# Swapping residues in an antibody Fv against RadC

The target is DNA repair protein RadC from Natrinema altunense: MNLSYSEIDEKLTSPSDVKSRYNHLKEKPKEYFYAVFLRADNSVIGDKLIGAGDPSNVATDIGDIVRTASVTNAQAVILVHNHPSLKSGATEADVEVTKEVEEVLQLLGIDLLDHLIIAEPVYSMKQHGDL

The starting Fv, with heavy chain (HC) and light chain (LC) each numbered sequentially: VH: QVKLVESGGGVVQPGRSLRLSCEASGFDFGEYNFHWVRQAPGKGLEWVAVIFTDGTEKYYADSVKGRFTISRDNSKNTVFMQMDSLRAEDTAVYYCHRFQIDYVPDEDYWGQGTLVTVSS VL: DIQMTQSPSTLSASVGDRVTITCRASQSASNYFAWYQQKAGKAPKLLIYKRNNLQSGVPSRFSGSGSETDFTLTISSLQPDDVATYYCQQYKSKPRTFGQGTKVEIK

Modelled complex:
């Protein structure tokens, strides 16, 4: 389990906070998919890289997200990934995986707060009504 | 204290222009989307436009497309709406509205509105 | 565009009555649905967001329900302070649209 714990009591209360944390992904040549695990007060427990690879083949392991949220006692999750092309907007695949994660997390009483796509501009699925 | 203050309303003839301003204070202005919502006298609410945080993403109601332009100056904490080719049906109170449901419950904020009257 | 059809247009009830206002969207708005209260001469005030979440400071007698195309605002026990016009709004898609309003009065 490759969870990165936060050493700073950082809170993510808006898409802008998430953007500040992950905007560096714009510079990456591959697609990186992160799950961010939060306490009830939105402070960051940690994040975990869920998948990396070719934009067309990024694997998302929903089971890994769920196991990590359970082990860390997370109350909320945020998903983040970049588009190496910097093309903004959610793809059909982005929407499908987000819906699946939300449904599973809801069964556990865990909120999926947003899915941020790091591109130009950064795209919040929450702010655009996709979530 | 979060505060939104609209100004720039007045009485104008059809075909003329007005520029509305909404000055914001008490919060980190650059973190929020802003809307204009109008209400004709004795009528209901009509959403008019939204501008996103970076100022490049904008959307308009069909009734105002091509005539109204929303903009923002993050250095002045101000949202603007340039209203050109005004018509009688644009007569309304215009509200500046911060409506953004973030990851925590957030409070809804409205200005008190500025009246625009378009009549000959 | 998603059109919002709100009913009734006016409603008169007694203090303590259960009041129900309905709103129908012409296309699915999923859960991206809000209710506003506007008292005479004032700016509107958000009551309910994401169909059923109560805004901070709003009395618990207000509740929202429904999903997709059919949404309901309920006031479980009408109070004099609830005399106002109520608007539904969808914010799933642009343009964001409001219902026509429901004026609530006390008999």
């Amino acid at each position: 389990m490759n969870l990165s714990y936060s050493e700073i009591d950082e809170k993510l209360t808006s898409p802008s906070d998430v953007k500040s944390r992950y905007n560096h992904l714009k510079e990456k040549p591959k697609e990186y998919f992160y799950a961010v695990f939060l306490r009830a007060d939105n402070s960051v427990i940690g994040d975990k890289l869920i998948g990396a690879g070719d934009p067309s083949n990024v694997a998302t392991d929903i089971g890994d997200i769920v196991r990590t949220a359970s082990v860390t006692n997370a109350q909320a999750v945020i998903l983040v990934h970049n588009h190496p092309s910097l093309k903004s907007g959610a793809t059909e695949a982005d929407v499908e995986v987000t819906k699946e994660v939300e449904e599973v997390l809801q069964l556990l009483g865990i909120d999926l707060l947003d899915h941020l796509i790091i591109a130009e501009p950064v795209y919040s699925m929450k702010q655009h009504g996709d979530l | 204290q979060v505060k939104l203050v609209e100004s720039g309303g007045g009485v104008v003839q059809p075909g003329r222009s007005l520029r509305l301003s909404c000055e914001a204070s008490g919060f980190d202005f650059g973190e929020y989307n802003f809307h204009w919502v109008r209400q004709a006298p004795g009528k209901g609410l009509e959403w008019v436009a939204v501008i996103f945080t970076d100022g490049t993403e904008k959307y308009y109601a069909d009734s105002v497309k091509g005539r109204f332009t929303i903009s923002r100056d993050n250095s002045k904490n101000t949202v603007f709406m340039q209203m050109d080719s005004l018509r009688a049906e644009d007569t309304a109170v215009y509200y500046c509205h911060r409506f953004q449901i973030d990851y925590v419950p957030d409070e809804d904020y409205w200005g008190q509105g500025t009246l625009v009257t378009v009549s000959s | 565009d998603i059109q919002m059809t709100q009913s009734p247009s006016t409603l008169s009830a007694s203090v303590g009555d259960r009041v129900t206002i309905t709103c129908r969207a012409s296309q699915s708005a999923s859960n991206y649905f809000a209710w506003y209260q506007q008292k005479a001469g004032k700016a509107p005030k958000l009551l309910i967001y994401k169909r059923n979440n109560l805004q901070s400071g709003v009395p618990s007698r207000f509740s929202g329900s429904g999903s997709e195309t059919d949404f309901t605002l309920t006031i479980s026990s009408l109070q004099p302070d609830d005399v106002a016009t109520y608007y539904c709004q969808q914010y799933k898609s642009k343009p964001r649209t409001f219902g026509q309003g429901t004026k609530v009065e006390i008999k």

None of these binders has been made or tested, so every structure and binding effect is a prediction.

## HC N33G, LC Y32L and LC R96T

This mutant, compared with the starting design, is predicted to have about the same affinity. The swaps trim side chains in CDR-H1, CDR-L1 and CDR-L3. Neither design docks convincingly, so there are no reliable contacts to compare. The starting design remains the incumbent.

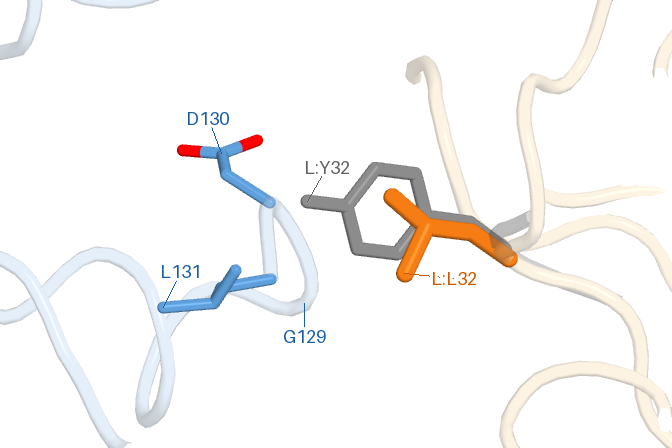
LC Y32L near target Gly129, Asp130 and Leu131, with the old binder laid onto the new pose (old side chain gray, new orange, target residues blue). Dashes in these pictures mark polar contacts in a single prediction; the description keeps to bonds found in a majority of the models.

## HC E31L, HC Y103L and LC Y32K

In this binder, these swaps are predicted to reduce binding. Leucines replace an acid in CDR-H1 and an aromatic in CDR-H3, while CDR-L1 trades a ring for a positive charge. Placement is uncertain before and after, so contacts can't explain the drop. None is kept.

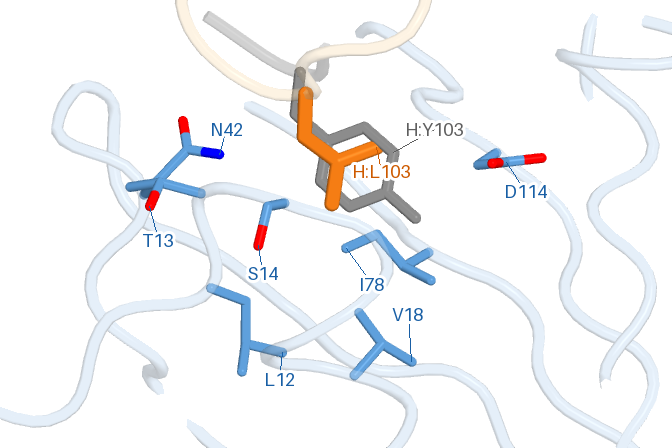
HC Y103L with target Thr13, Val18, Ile78 and Asp114.

## HC F52S, HC D54K, HC D102N and HC V104T

With these swaps, modelled affinity will probably decrease. CDR-H2 loses a ring and has a charge reversed, while CDR-H3 loses an acid and gains a hydroxyl. There is still no dependable pose to interpret, and the incumbent stays.

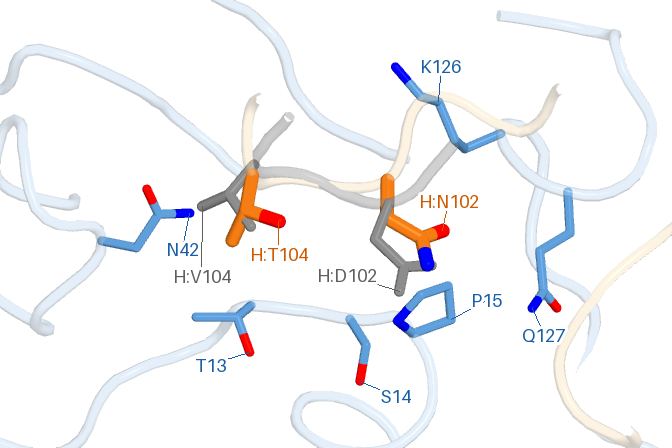
HC D102N and HC V104T with target Thr13, Ser14, Pro15 and Gln127.

## HC I101Q

HC I101Q, compared with the incumbent, is predicted to enhance affinity greatly. The Fv now docks in a defined way, with HC Gln101 in CDR-H3 resting against Gln127 on a target helix. An amide may suit this polar surface, or losing isoleucine's branch next to the backbone may let the loop settle. Without a reliable earlier pose, both are inferences. This mutant becomes the incumbent.

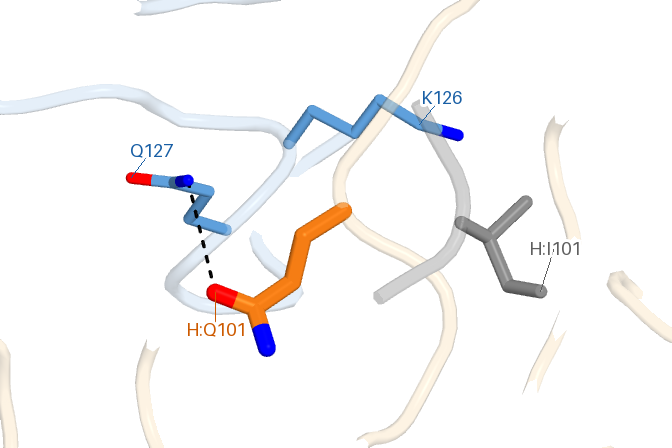
HC I101Q with target Lys126 and Gln127.

## HC N33R, HC D102E and HC D106E

In this binder, the trio is predicted to reduce binding sharply. In the incumbent, HC Asn33 hydrogen-bonds to the backbone of target Gln127, HC Asp106 forms a salt bridge with target Lys126, and HC Asp102 grazes target Thr13, Ser14, Pro15 and Lys126. The mutant has no trustworthy placement.

All three replacements are longer, which could misalign polar groups even where the charge is conserved. No single swap can be blamed, and all are dropped.

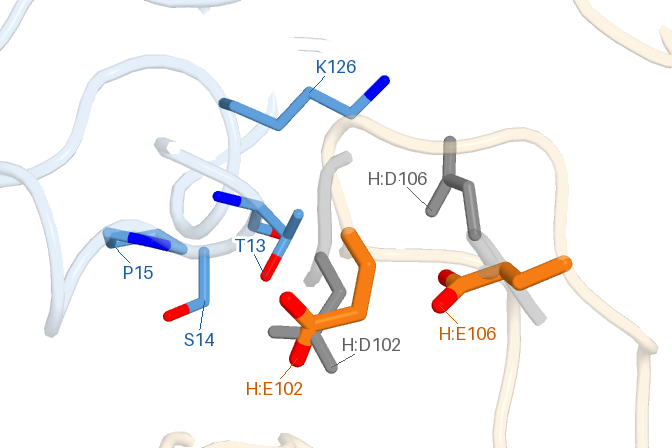
HC D102E and HC D106E with target Thr13, Ser14, Pro15 and Lys126.

## HC D102G

In the event of HC D102G, predicted affinity falls steeply. HC Asp102 makes only glancing contacts, and the glycine actually adds a backbone hydrogen bond to target Lys126. But HC Val104 loses its main-chain hydrogen bond with target Thr13. HC Glu31 also loses its salt bridge to target Lys19, and hydrogen-bonds to target Ser16 instead of packing against it.

My reading is that glycine loosens CDR-H3, so a residue with little direct contact can still matter for loop shape. The incumbent stands.

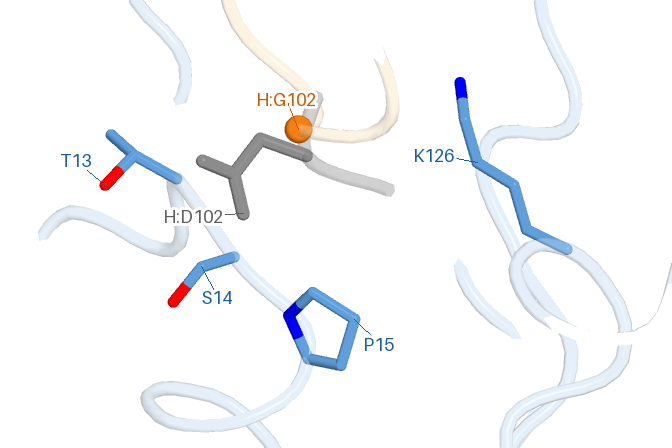
HC D102G with target Thr13, Ser14, Pro15 and Lys126.

## HC F34L, HC D102G and LC Y32D

This mutant, compared with the incumbent, is predicted to have much lower affinity. HC position 34 has no lasting target contact either way. LC Tyr32 lies against target Asp130 and Leu131 and hydrogen-bonds to the Asp130 backbone, whereas LC Asp32 pairs with target Lys99.

With HC Gly102, the bond from HC Val104 to target Thr13 disappears again, and HC Tyr103 comes off target Lys126. The glycine is very costly alone, so this says little about the other swaps. None carries forward.

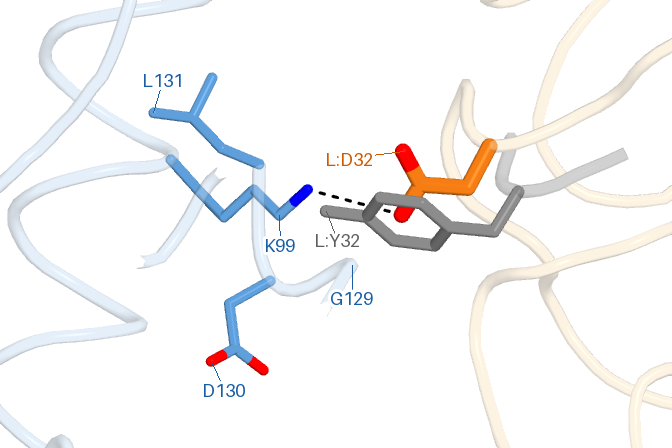
LC Y32D with target Lys99, Gly129, Asp130 and Leu131.

## HC Q101L, HC D102N and LC Y32D

In this binder, these swaps are predicted to leave binding about the same. HC position 101 moves from target Gln127 to Lys126, whose long aliphatic stem is a reasonable partner for leucine. HC Asn102, which keeps aspartate's shape, settles against target Ser14.

LC Asp32 gives up the tyrosine's contacts and only skims target Gly129 and Leu131, while LC Lys50 ends up near the like charge of target Lys126. Gains and losses may cancel, and the incumbent is unchanged.

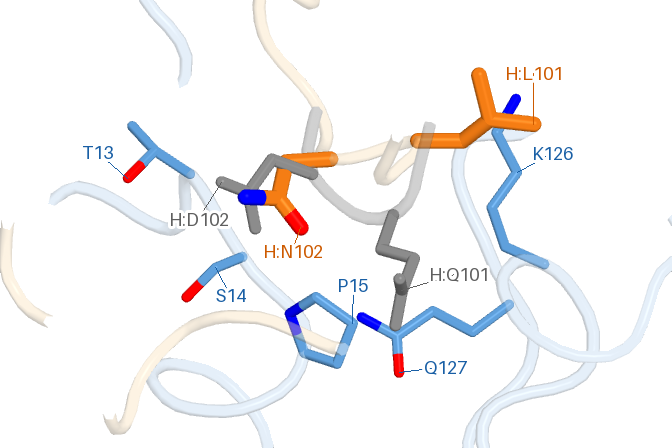
HC D102N and HC Q101L with target Ser14, Lys126 and Gln127.

## LC K94P

With LC K94P, computed affinity will probably decrease. LC Lys94 in CDR-L3 just brushes target His128, and proline makes no steady contact. The more telling loss may be the salt bridge between HC Asp106 and target Lys126. Proline restricts the backbone and could shift the neighboring loops. The swap is not adopted here.

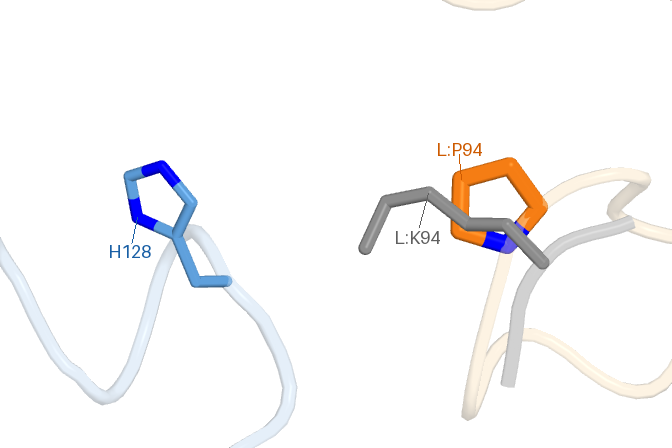
LC K94P with target His128.

## HC N33F, LC Y32D and LC K94P

This combination, compared with the incumbent, is predicted to enhance affinity. HC Phe33 replaces asparagine's hydrogen bond to the target Gln127 backbone with packing against that residue. LC Asp32 trades the tyrosine's hold on target Asp130 and Leu131 for a salt bridge with target Lys126. LC Pro94 again stays off the target.

HC Asp102 now meets target Pro15 and hydrogen-bonds to Gln127. HC Glu31 gains a hydrogen bond to target Ser16 while losing its links to Lys19 and Gln127.

A ring against the glutamine and an acid beside the lysine plausibly suit this helix, but neither swap is isolated. All three enter the new incumbent, including the proline that is unfavorable alone.

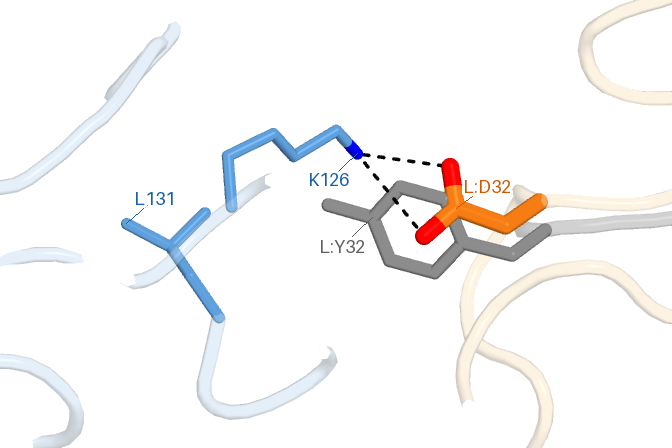
LC Y32D with target Lys126 and Leu131, with the old binder laid onto the new pose.

## HC F52W, HC E57I, HC Y59D and HC Y103F

In this binder, these swaps are predicted to reduce binding drastically. In the incumbent's CDR-H2, HC Phe52 lies against target Gln127 and His128, while HC Glu57 and HC Tyr59 lightly touch that histidine.

HC Tyr103 nestles among target Thr13, Ser14, Pro15, Val18, Ile78, Leu113 and Asp114. It hydrogen-bonds to Asp114 through its side chain and to Thr13 through its main chain. Phenylalanine lacks the hydroxyl needed for the Asp114 bond, though the CDR-H2 swaps could matter as much. The mutant can't be placed reliably and is dropped.

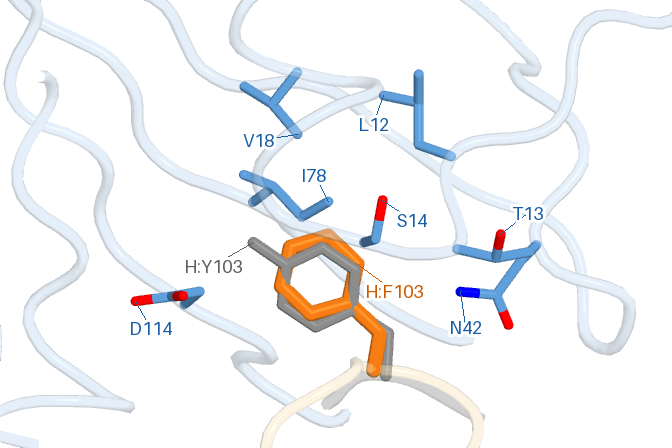
HC Y103F with target Thr13, Val18, Ile78 and Asp114.

## HC Q100S, HC D102N and HC V104S

With these CDR-H3 swaps, predicted affinity drops a long way. HC Ser100 loses the glutamine's faint contact with target Gln127. HC Asn102 only grazes target Thr13 and Ser14, whereas the aspartate packs against Ser14 and Pro15 and hydrogen-bonds to Gln127. HC Ser104 loses valine's snug contact with target Thr13.

HC Asn102 also appears in an earlier neutral mutant, so I suspect the combined loosening more than that swap alone. The incumbent stays.

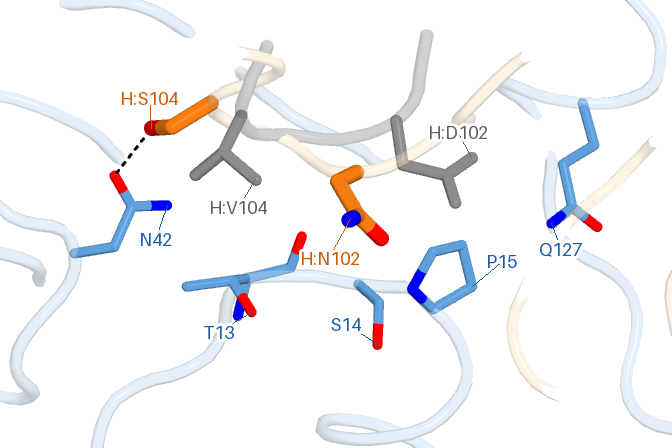
HC D102N and HC V104S with target Thr13, Ser14, Pro15 and Gln127.

## HC Q101L, HC P105K, LC S30R and LC R96L

This mutant, compared with the incumbent, is predicted to have higher affinity. HC Gln101 now only skims target Lys126, whereas leucine packs against it and adds a backbone hydrogen bond to Gln127. In CDR-L1, LC Ser30 has no steady contact, but arginine reaches target Glu102 for a salt bridge and lies along Leu131, using both its charged tip and its stem.

HC position 105 stays off the target, LC Leu96 loses the arginine's slight contact with target Gln127, and HC Asp102 lets go of target Pro15 and Gln127. HC Leu101 and LC Arg30 look like the contributors, though credit can't be separated. All four swaps join the incumbent.

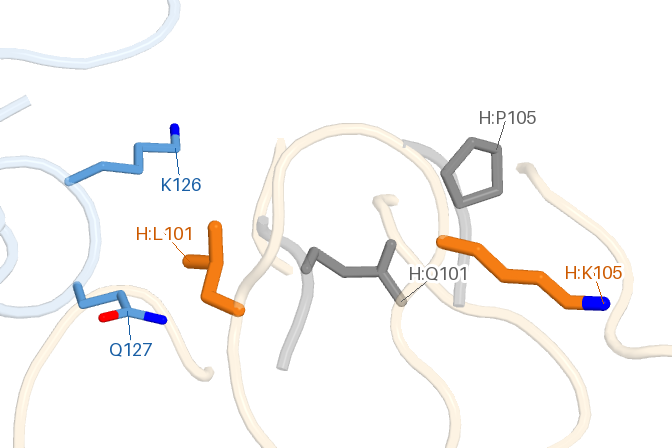
HC Q101L and HC P105K with target Lys126 and Gln127.

## HC T53L

In this binder, HC T53L is not expected to alter binding appreciably. Neither residue at this CDR-H2 position makes lasting contact with the target, so the extra hydrophobic surface apparently finds no partner. The incumbent keeps threonine.

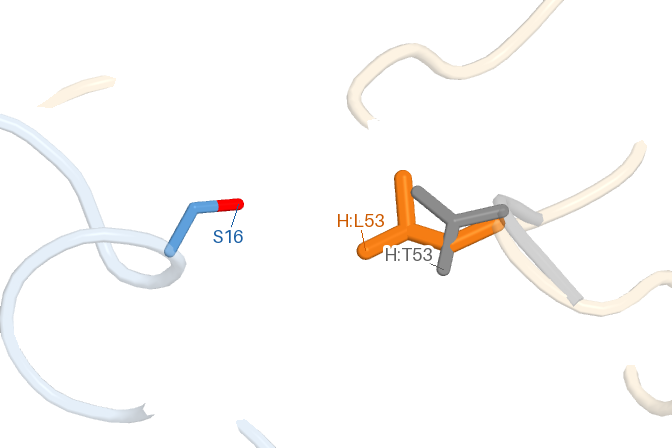
HC T53L with target Ser16.

## HC F33L, HC L101F, HC D102I and HC Y103W

With these swaps, modelled affinity will probably plunge. They alter HC Phe33 against target Gln127, HC Leu101 against Lys126, HC Asp102 against Ser14, and HC Tyr103 in its pocket. No convincing pose remains. Three consecutive bulkier residues may overcrowd CDR-H3, and tryptophan can't reproduce tyrosine's hydroxyl, but the cause is unresolved. None is kept.

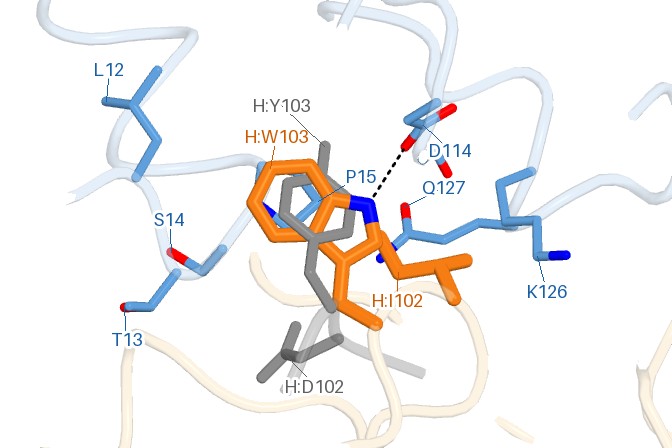
HC Y103W and HC D102I with target Thr13, Ser14, Pro15 and Asp114.

## HC E31R, HC T56S and HC Y103F

This trio, compared with the incumbent, is predicted to reduce affinity severely. The swaps reverse the charge of HC Glu31, which hydrogen-bonds to target Ser16, trim HC Thr56 where it brushes target Pro121, and remove the HC Tyr103 hydroxyl that binds target Asp114.

Docking becomes unreliable, as with the earlier HC Phe103 mutant. That points toward the hydroxyl, although the charge reversal is also a suspect. The incumbent holds.

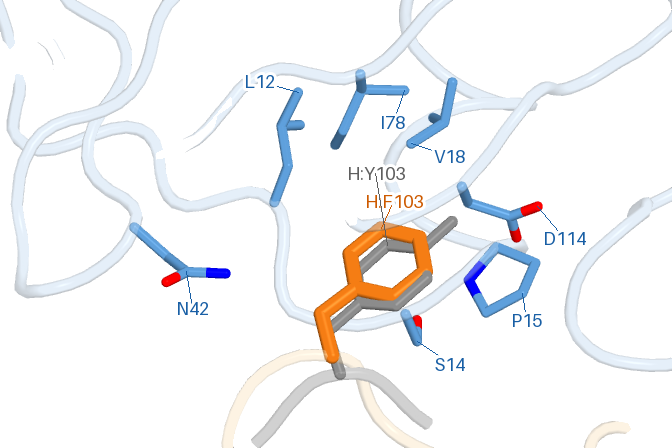
HC Y103F with target Pro15, Val18, Ile78 and Asp114.

## HC D102G, HC K105P, LC A29I and LC R30S

In this binder, these swaps are predicted to weaken binding greatly. HC Lys105 and LC Ala29 have no steady contacts to lose, but HC Asp102 rests on target Ser14, and serine can't match LC Arg30's reach to target Glu102 and Leu131. The mutant has no dependable pose. Since HC Gly102 is damaging alone, the arginine's value remains unmeasured by this comparison. The swaps are dropped.

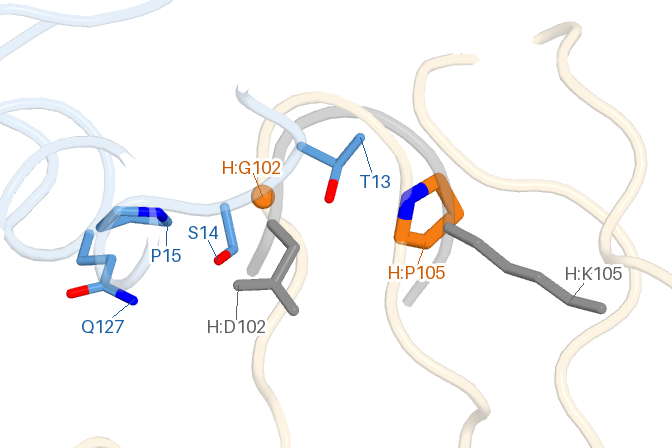
HC D102G and HC K105P with target Thr13, Ser14, Pro15 and Gln127.

## The resulting design

The best design overall is the last incumbent: VH: QVKLVESGGGVVQPGRSLRLSCEASGFDFGEYFFHWVRQAPGKGLEWVAVIFTDGTEKYYADSVKGRFTISRDNSKNTVFMQMDSLRAEDTAVYYCHRFQLDYVKDEDYWGQGTLVTVSS VL: DIQMTQSPSTLSASVGDRVTITCRASQSARNDFAWYQQKAGKAPKLLIYKRNNLQSGVPSRFSGSGSETDFTLTISSLQPDDVATYYCQQYKSPPLTFGQGTKVEIK

It differs from the start by HC N33F, I101L (by way of glutamine) and P105K, plus LC S30R, Y32D, K94P and R96L. It is predicted to bind far better than the start, through a confidently modelled interface.

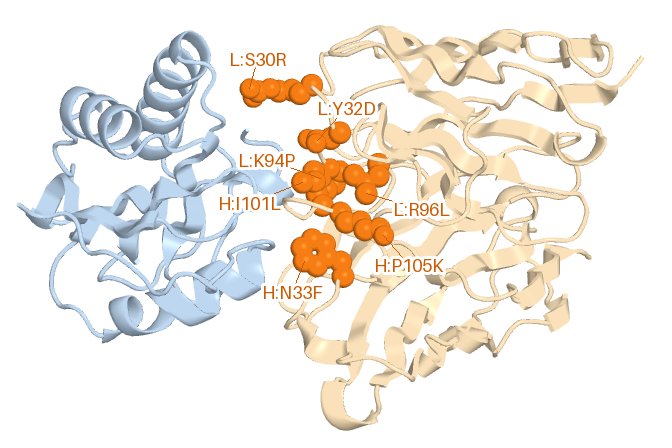
The whole final complex, with the target pale blue, the binder pale orange and side chains that differ from the start as orange spheres.

## What this target wants from a binder

The predictions favor gripping two patches. Around target Thr13 to Val18, they favor tyrosine at HC 103, with its ring reaching Ile78 and Leu113 and its hydroxyl on Asp114. Every mutant replacing it fares worse, though always alongside other swaps. HC Asp102 and HC Val104 flank it, and HC Glu31 accepts a hydrogen bond from target Ser16.

On the target helix from Lys126 to His128, they favor packing combined with polar partners: leucine or glutamine at HC 101, phenylalanines at HC 33 and 52, glutamate at HC 57 for His128, and aspartate at LC 32 for Lys126. Nearby, LC Arg30 pairs with target Glu102, and LC Lys92 hydrogen-bonds to the backbone of target Gly129.

The clearest things to avoid are glycine at HC 102 and the original isoleucine at HC 101. Shrinking or enlarging several CDR-H3 contact residues together is also disfavored, and extra hydrophobic bulk at HC 53 brings no predicted benefit.